The target is a LuxR-family regulatory protein from Flavobacterium, or possibly one domain of it. The site is a mostly helical patch where hydrophobic side chains lie among charged and polar ones, with a short loop between helices.

The target sequence: MESKSTKENQIHQIPAGLLLGDKRTEIFGCRTTKKTFFVTNGQTAHFNEICGKKKAQIFEQMLNDDAAIEDLKHLSQEEAIEKFAFCIYGAADHEADFCEEGELHKADNFICSNNCQCLKWKSKSITVDGIPLTAREIQIVTLMASDLADKQIASELNISESTLNTHKHNLFEKASVHSKSGLITKAINQKIIQ

The starting binder, a 124-residue nanobody: QVQLVESGGGLVQPGGSLRLSCAASGFTSEPPIMAWFRQAPGKEREGVSWLYTEYGVTTYVDSVKDRFTISRHNANNTVYLQMNMLKPEDTAIYYCAAILRDTVRLTPDVADYWGQGTQVTVSS

In silico complex, binder last:
């Protein structure tokens, strides 16, 4: 195990594309303003400046997602592509969204806002240890991280407590945890919740 | 002065192929979307295929997916619809359309220019 106690190796994981010479591309956004950006080769720009080949790959993914199209059909092309990119790829991390050759990768976990319509999009793949979570399961994890009791959570989801308990046990098995606190800790660490 | 002229329609047996052409002229700039629509007797005009010209991205209505291909010839501003494995249900007047607005809506109401239409008949 290589562990360094100096501050040189305590620095954070650096987003892909942030350093000069890193020609990979990372998409990220601001949850408050919903504006989307990208960074590559040490330079950050607004999403609308991303090259057409990269934009086309995101657009193609969106066009193959019927739920996303239904939700975004009232927007212009550019607005829809940008919002789709934000919802799917909006987290800045060291795992690039586009490789150096410009190919789009599968998105990592990202929750763009609470109760976002995008949770039902097939392009939105939220996983725990690589195992996909359903939109209902994500809602339940989010509510379990709140100050609500199980009765209130069940009421909020318009289900019985018995049904909620079934979902919770399935979640514990999926996440390989034994408790609510274990589940919440893992969910935070894997960016399933904030 | 904008004109869209369709050609290539005709009578074909089930399982056959046709290639429709749409010659576009008079545009000051390339339309963001070129599309094919169709209208069967007694039915509303429906979308068939769309080409997003800036991005080179294509999409299709489910009923023609994997059978029809929209493409474009850059040199002469002509858009094509290759129709394979034709079925009697594909019988319709096919219209070329240009959409000048930057939209993801693909319904007939967003089309700014239409061609005259070309008849495709698939006899059983």

Residues are numbered sequentially along each chain, not by an antibody scheme. All structures and binding effects here were computed, and none was measured.

At the start, the binder's CDR2 loop covered the target's Phe59 and Leu63, while CDR3 reached toward Met62, Lys73 and Gln77. Each step made one or two swaps in the running best, beginning with this design.

## Step 1: D102L

The binder's Asp102, in CDR3, rested against the target's Gln77. Swapping it for leucine was predicted to destabilize the complex severely. No reliable binding pose emerged, and the starting design stayed. Leucine has a similar shape but no charge or hydrogen-bonding groups, which may suit this polar spot poorly.

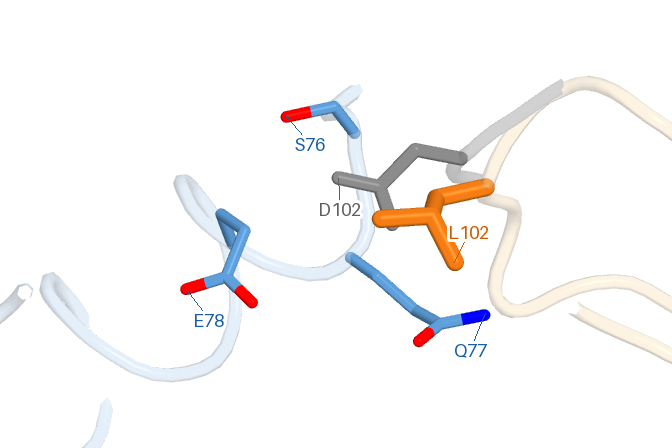
D102L overlaid on the earlier pose near Ser76, Gln77 and Glu78, with the old side chain in gray, the new one in orange and target residues in blue. In every panel, a dashed line is a polar contact in that particular model; a bond that most other predictions lack is treated as absent in the text.

## Step 2: Y52N and V57I

In CDR2, Tyr52 lay against the target's Phe59, Leu63 and Gln77, and Val57 against Ala56, Phe59, Glu60 and Leu63. With asparagine and isoleucine in their places, the design was expected to be a far weaker binder and was dropped. Its position on the target was uncertain. Losing the ring may have uncovered hydrophobic surface, though the two swaps cannot be separated.

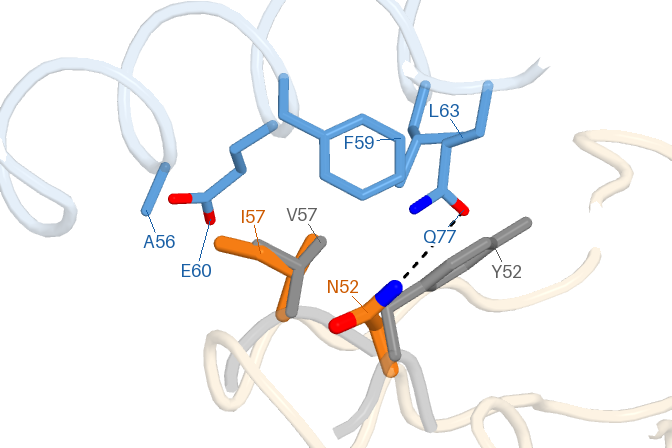
Y52N and V57I with the target's Ala56, Phe59, Glu60, Leu63 and Gln77.

## Step 3: D102I

The binder's Asp102, next to the target's Gln77, became isoleucine. This was predicted to impair binding sharply, and aspartate stayed. As with leucine, no dependable pose was found, suggesting that the trouble lay in losing polarity rather than in where the side chain branched.

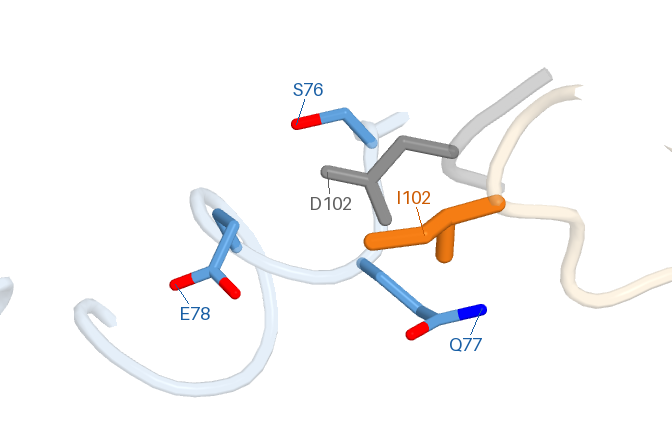
D102I overlaid on the earlier pose beside the target's Ser76, Gln77 and Glu78.

## Step 4: Y52D and R105H

Aspartate replaced the binder's Tyr52, which touched Phe59, Leu63 and Gln77, and histidine replaced CDR3's Arg105, which leaned on the target's Lys73. The pair was predicted to destabilize the complex greatly and was discarded. The binder could not be placed with confidence. A carboxylate against hydrophobic residues is a plausible cause, but histidine may have contributed.

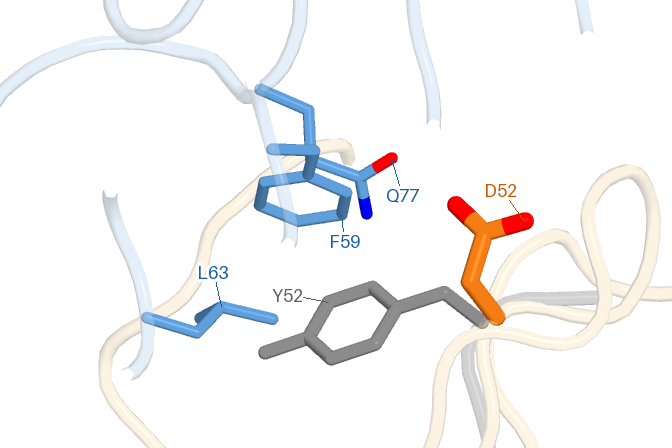
Y52D overlaid on the earlier pose near the target's Phe59, Leu63 and Gln77.

## Step 5: Y52K

This step changed only Tyr52, trading its ring over the target's Phe59, Leu63 and Gln77 for lysine. A much weaker binder was expected, so tyrosine remained. No convincing pose formed. A flexible, charged chain probably cannot cover that surface as a flat ring does.

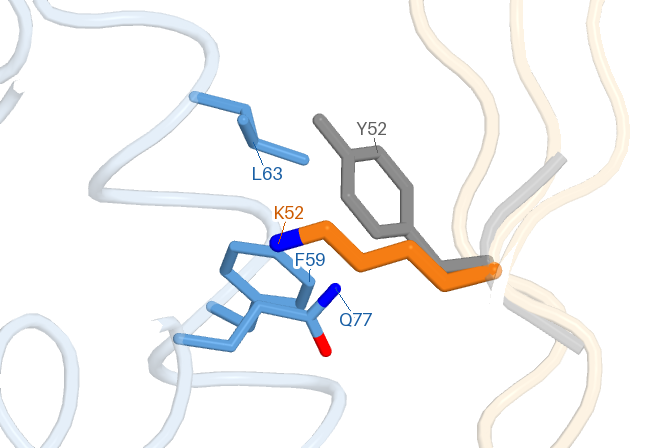
Y52K overlaid on the earlier pose by the target's Phe59, Leu63 and Gln77.

## Step 6: V104I

Val104, in CDR3, sat against the target's Met62, Lys73 and Gln77. Lengthening it to isoleucine was predicted to improve binding, and this design became the running best.

Ile104 kept those neighbors and also reached Ile69, Leu72 and Ala80. Isoleucine is valine with one more carbon, and that small extension seems to have filled a hydrophobic hollow between the helices more completely.

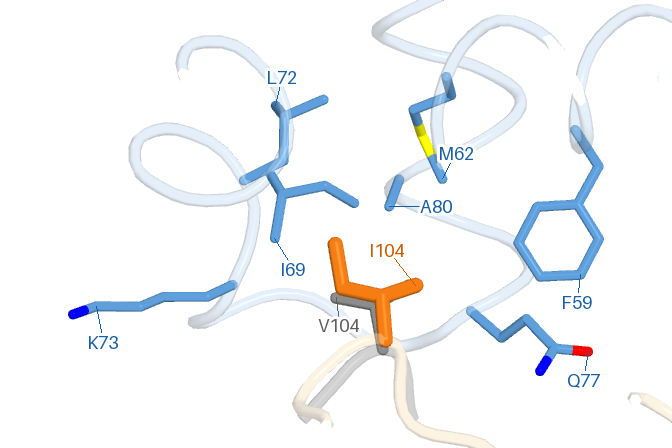
V104I among the target's Phe59, Met62, Ile69, Leu72, Lys73, Gln77 and Ala80.

## Step 7: D102F

Phenylalanine took the place of the binder's Asp102, beside the target's Gln77. The swap was predicted to impair binding and was not kept.

The ring touched Phe59, Ser76 and Gln77, and the binder's Glu54 and Tyr55 gained contacts with Gln77. However, Ile104 lost Met62, Leu72 and Gln77. Besides removing a polar group, the swap apparently shifted the interface, buying new contacts at the expense of the hollow.

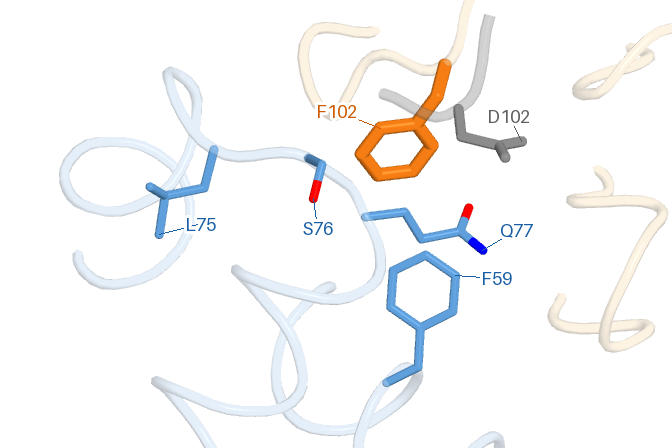
D102F with the target's Phe59, Leu75, Ser76 and Gln77.

## Step 8: E30D and L106R

Glu30 in CDR1 became aspartate, and Leu106 in CDR3 became arginine. Neither old residue had any lasting contact with the target. Together the swaps were predicted to stabilize the complex, and both joined the running best.

Asp30 remained out of contact, while Arg106 formed a salt bridge with the target's Asp66 and a hydrogen bond to the backbone of Leu63. Arginine's reach and positive charge offer a likely explanation, although it was not tested alone.

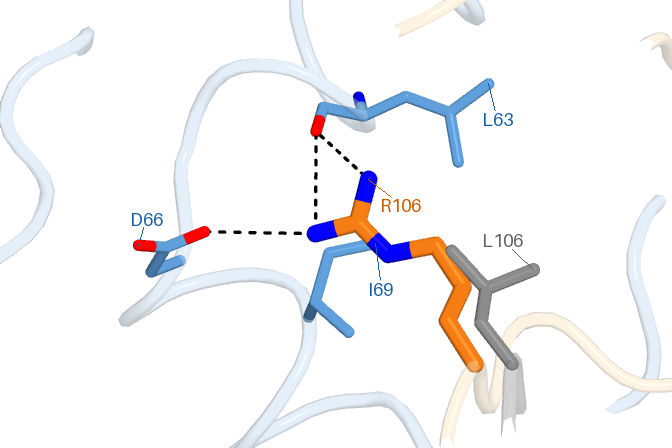
L106R near the target's Leu63, Asp66 and Ile69.

## Step 9: I33L and I104G

Ile33 in CDR1, which only grazed the target's Gln77, became leucine. Ile104, nestled among Met62, Ile69, Leu72, Lys73, Gln77 and Ala80, became glycine. The result was expected to be a far weaker binder and was set aside. It had no well-defined pose. Glycine would empty the hollow and loosen the loop, making it the likelier culprit.

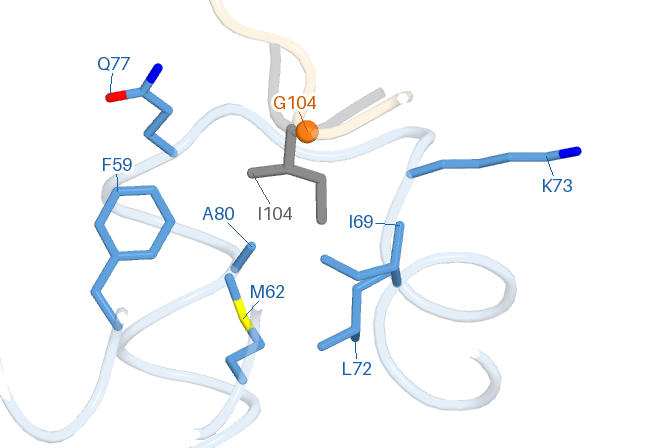
I104G overlaid on the earlier pose, with target residues including Met62, Ile69, Leu72 and Ala80.

## Step 10: Y52E and T59I

Glutamate replaced Tyr52, now touching the target's Phe59 and Leu63. Isoleucine replaced the binder's own Thr59, a CDR2 residue then hydrogen-bonded to the target's Asn64. These swaps were predicted to impair binding heavily, and neither was kept. No trustworthy pose resulted. Either the charge against hydrophobic surface or the lost hydroxyl could be responsible.

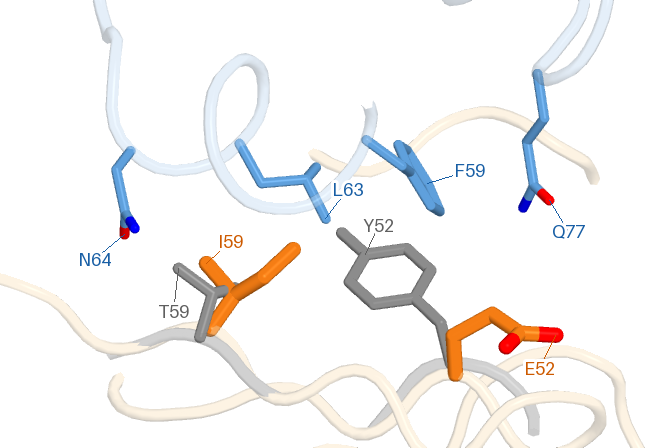
Y52E and T59I overlaid on the earlier pose near the target's Phe59, Leu63, Asn64 and Gln77.

## Step 11: Y55R and I104M

The binder's Tyr55, in CDR2, touched the target's Lys55, Ala56, Phe59, Gln77 and Ile81 and hydrogen-bonded to Glu78. It became arginine, while Ile104 in the hollow became methionine. The combination was predicted to destabilize the complex badly and was rejected. The binding arrangement was unresolved. Arginine would put a positive charge near the target's Lys55, and methionine is floppier than isoleucine, so either may have hurt.

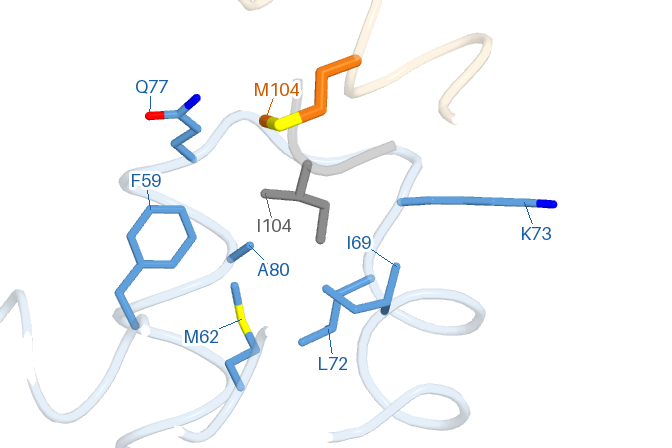
I104M overlaid on the earlier pose, with target residues including Met62, Ile69, Leu72 and Ala80.

## Step 12: Y52I

Isoleucine alone replaced the binder's Tyr52 over the target's Phe59 and Leu63. The variant was expected to be a much weaker binder, leaving the running best unchanged. It found no clear pose. Hydrophobicity by itself was apparently not enough, and the ring's breadth or its hydroxyl may matter too.

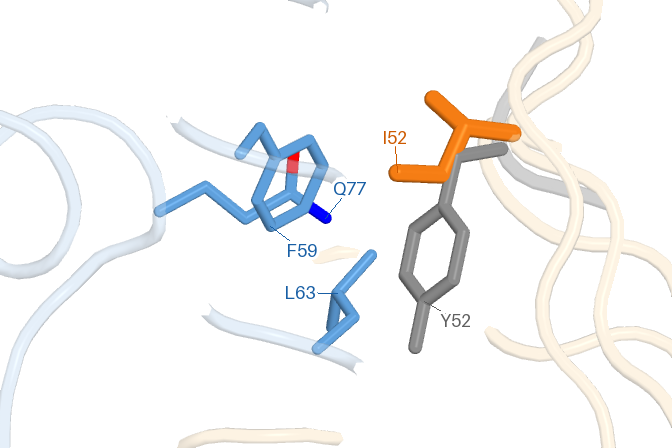
Y52I overlaid on the earlier pose beside the target's Phe59, Leu63 and Gln77.

## Step 13: V57R and I104N

The binder's Val57, against the target's Ala56, Phe59 and Glu60, became arginine, and Ile104 in the hollow became asparagine. This was predicted to impair binding severely and went no further. The binder had no settled placement. Both swaps put polar groups where nonpolar ones had fitted, and any attraction between arginine and Glu60 was seemingly too little to compensate.

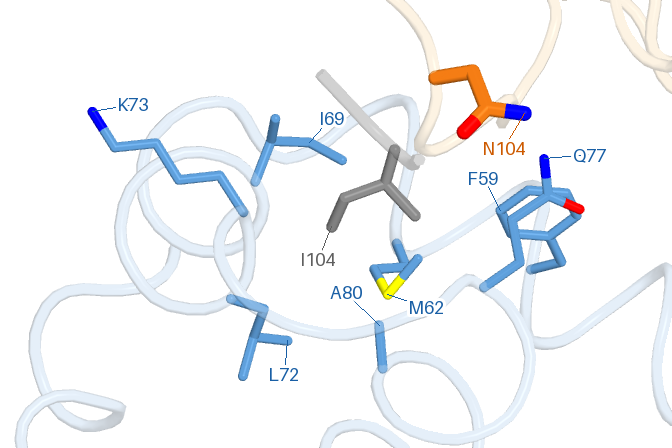
I104N overlaid on the earlier pose, with target residues including Met62, Ile69, Leu72 and Ala80.

## Step 14: E54R and T103D

Glu54 in CDR2, whose negative charge lay close to that of the target's Glu78, became arginine. Thr103 in CDR3, linked to the target's Gln77 by a backbone hydrogen bond, became aspartate. The pair was predicted to destabilize the complex greatly and was not carried forward.

Arg54 did form a salt bridge with Glu78. But Asp103 lost the hydrogen bond and only brushed Gln77, and Arg106 lost its salt bridge with Asp66. A disturbed CDR3 may have outweighed the better charge pairing, though neither swap was tested alone.

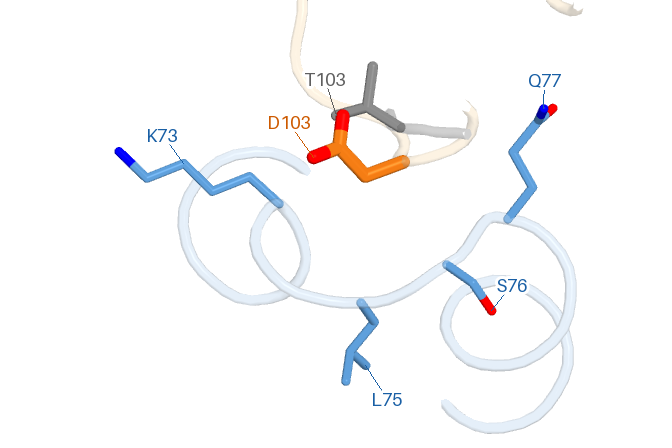
T103D near the target's Lys73, Leu75, Ser76 and Gln77.

## Step 15: Y52D and R106N

Aspartate replaced the binder's Tyr52 over the target's Phe59 and Leu63, and asparagine replaced Arg106, which bonded to Asp66 and the Leu63 backbone. A far weaker binder was expected, and both swaps were dropped. No credible pose appeared. Losing the ring could be enough to explain this, and the short, neutral asparagine also cannot form a salt bridge.

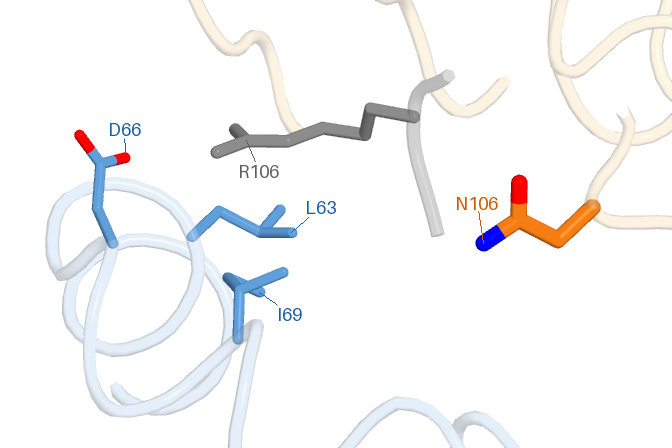
R106N overlaid on the earlier pose by the target's Leu63, Asp66 and Ile69.

## Step 16: T103I and R105T

The binder's Thr103, with its backbone hydrogen bond to the target's Gln77, became isoleucine. Arg105, lying against the target's Lys73, became threonine. The swaps were predicted to improve binding, and both entered the running best.

Ile103 kept the hydrogen bond, Thr105 made only slight contact with Lys73, and Ile104 gained the target's Phe59. Isoleucine branches near the backbone as threonine does and may have preserved the loop's shape, while removing arginine may have eased repulsion from Lys73. The credit cannot be divided between them.

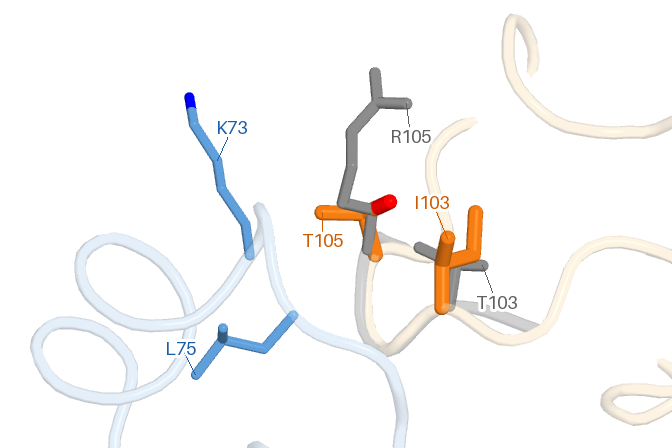
T103I and R105T with the target's Lys73 and Leu75.

## Step 17: Y52Q and I103R

Glutamine replaced the binder's Tyr52 over the target's Phe59 and Leu63, and arginine replaced Ile103, backbone-bonded to Gln77. This was predicted to impair binding sharply, so the running best stood.

Gln52 still touched Phe59 and Leu63, but Arg103 made no lasting contact. The binder's Tyr55 lost Ile81, its Thr59 lost Leu63, and Ile104 lost Phe59, while Glu54 again sat near the like charge of Glu78. Both loops seem to have slipped, and either swap could have been the cause.

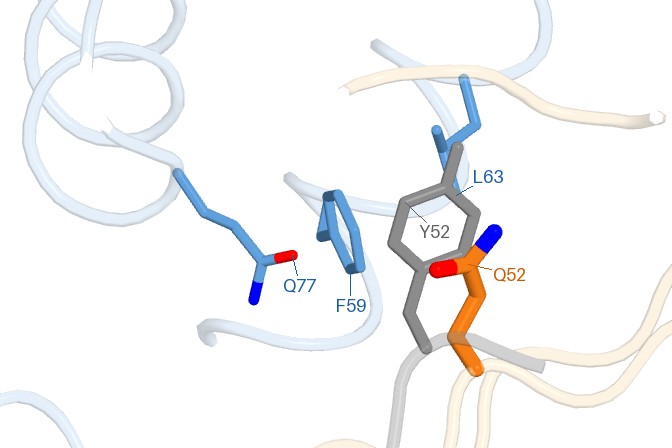
Y52Q with the target's Phe59, Leu63 and Gln77.

## Step 18: V57W and R106W

Tryptophan replaced both the binder's Val57, against the target's Ala56, Phe59, Glu60 and Leu63, and Arg106, which by now only skimmed Leu63, Asp66 and Ile69. The pair was predicted to destabilize the complex severely and was discarded. No reliable pose was found. Such a large ring may not fit where valine sat, though the second tryptophan could also have interfered.

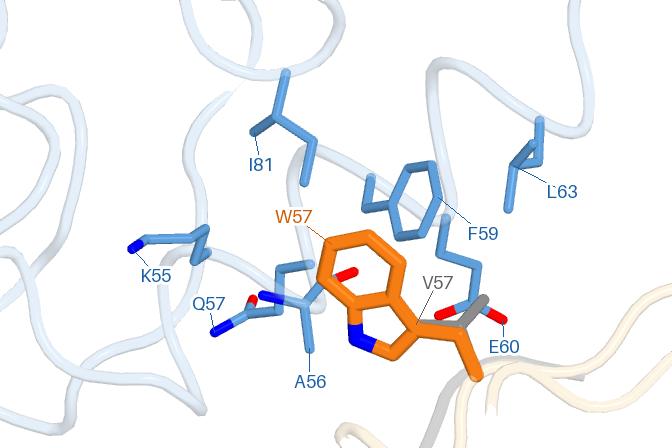
V57W overlaid on the earlier pose, with target residues including Ala56, Phe59, Glu60 and Leu63.

## What this target wants

The best design overall came from step 16 and carried E30D, T103I, V104I, R105T and L106R. It was expected to be a far stronger binder than the start, although confidence in its modelled interface was only moderate.

The final sequence: QVQLVESGGGLVQPGGSLRLSCAASGFTSDPPIMAWFRQAPGKEREGVSWLYTEYGVTTYVDSVKDRFTISRHNANNTVYLQMNMLKPEDTAIYYCAAILRDIITRTPDVADYWGQGTQVTVSS

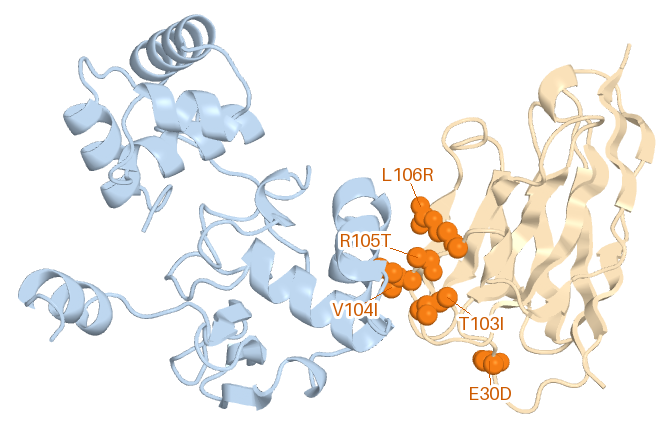
The final complex, with the target in pale blue, the binder in pale orange and side chains that differ from the start as orange spheres.

In CDR3, the predictions favor isoleucine at binder position 104, filling the hollow lined by the target's Phe59, Met62, Ile69, Leu72 and Ala80. This was the only gain traced to a single swap. They favor aspartate at 102, which ended up touching Ser76 and hydrogen-bonding to the Gln77 backbone, and a branched, uncharged residue at 103 that keeps its own backbone bond to Gln77. Threonine at 105 and arginine at 106 have weaker support, since each arrived with another swap and the Arg106 salt bridge did not persist.

In CDR2, they favor tyrosine at 52 over the target's Phe59 and Leu63, as every design that replaced it was predicted to bind far more weakly. Tyr55, hydrogen-bonded to Glu78, and a compact Val57 also look worth keeping, though both were changed only in pairs.

The predictions argue against hydrophobic residues at 102 and nonaromatic ones at 52. More tentatively, they disfavor charge at 103, bulk at 57, and glycine, asparagine or methionine at 104. New contacts did not pay off when they came with a loss of CDR3's existing ones.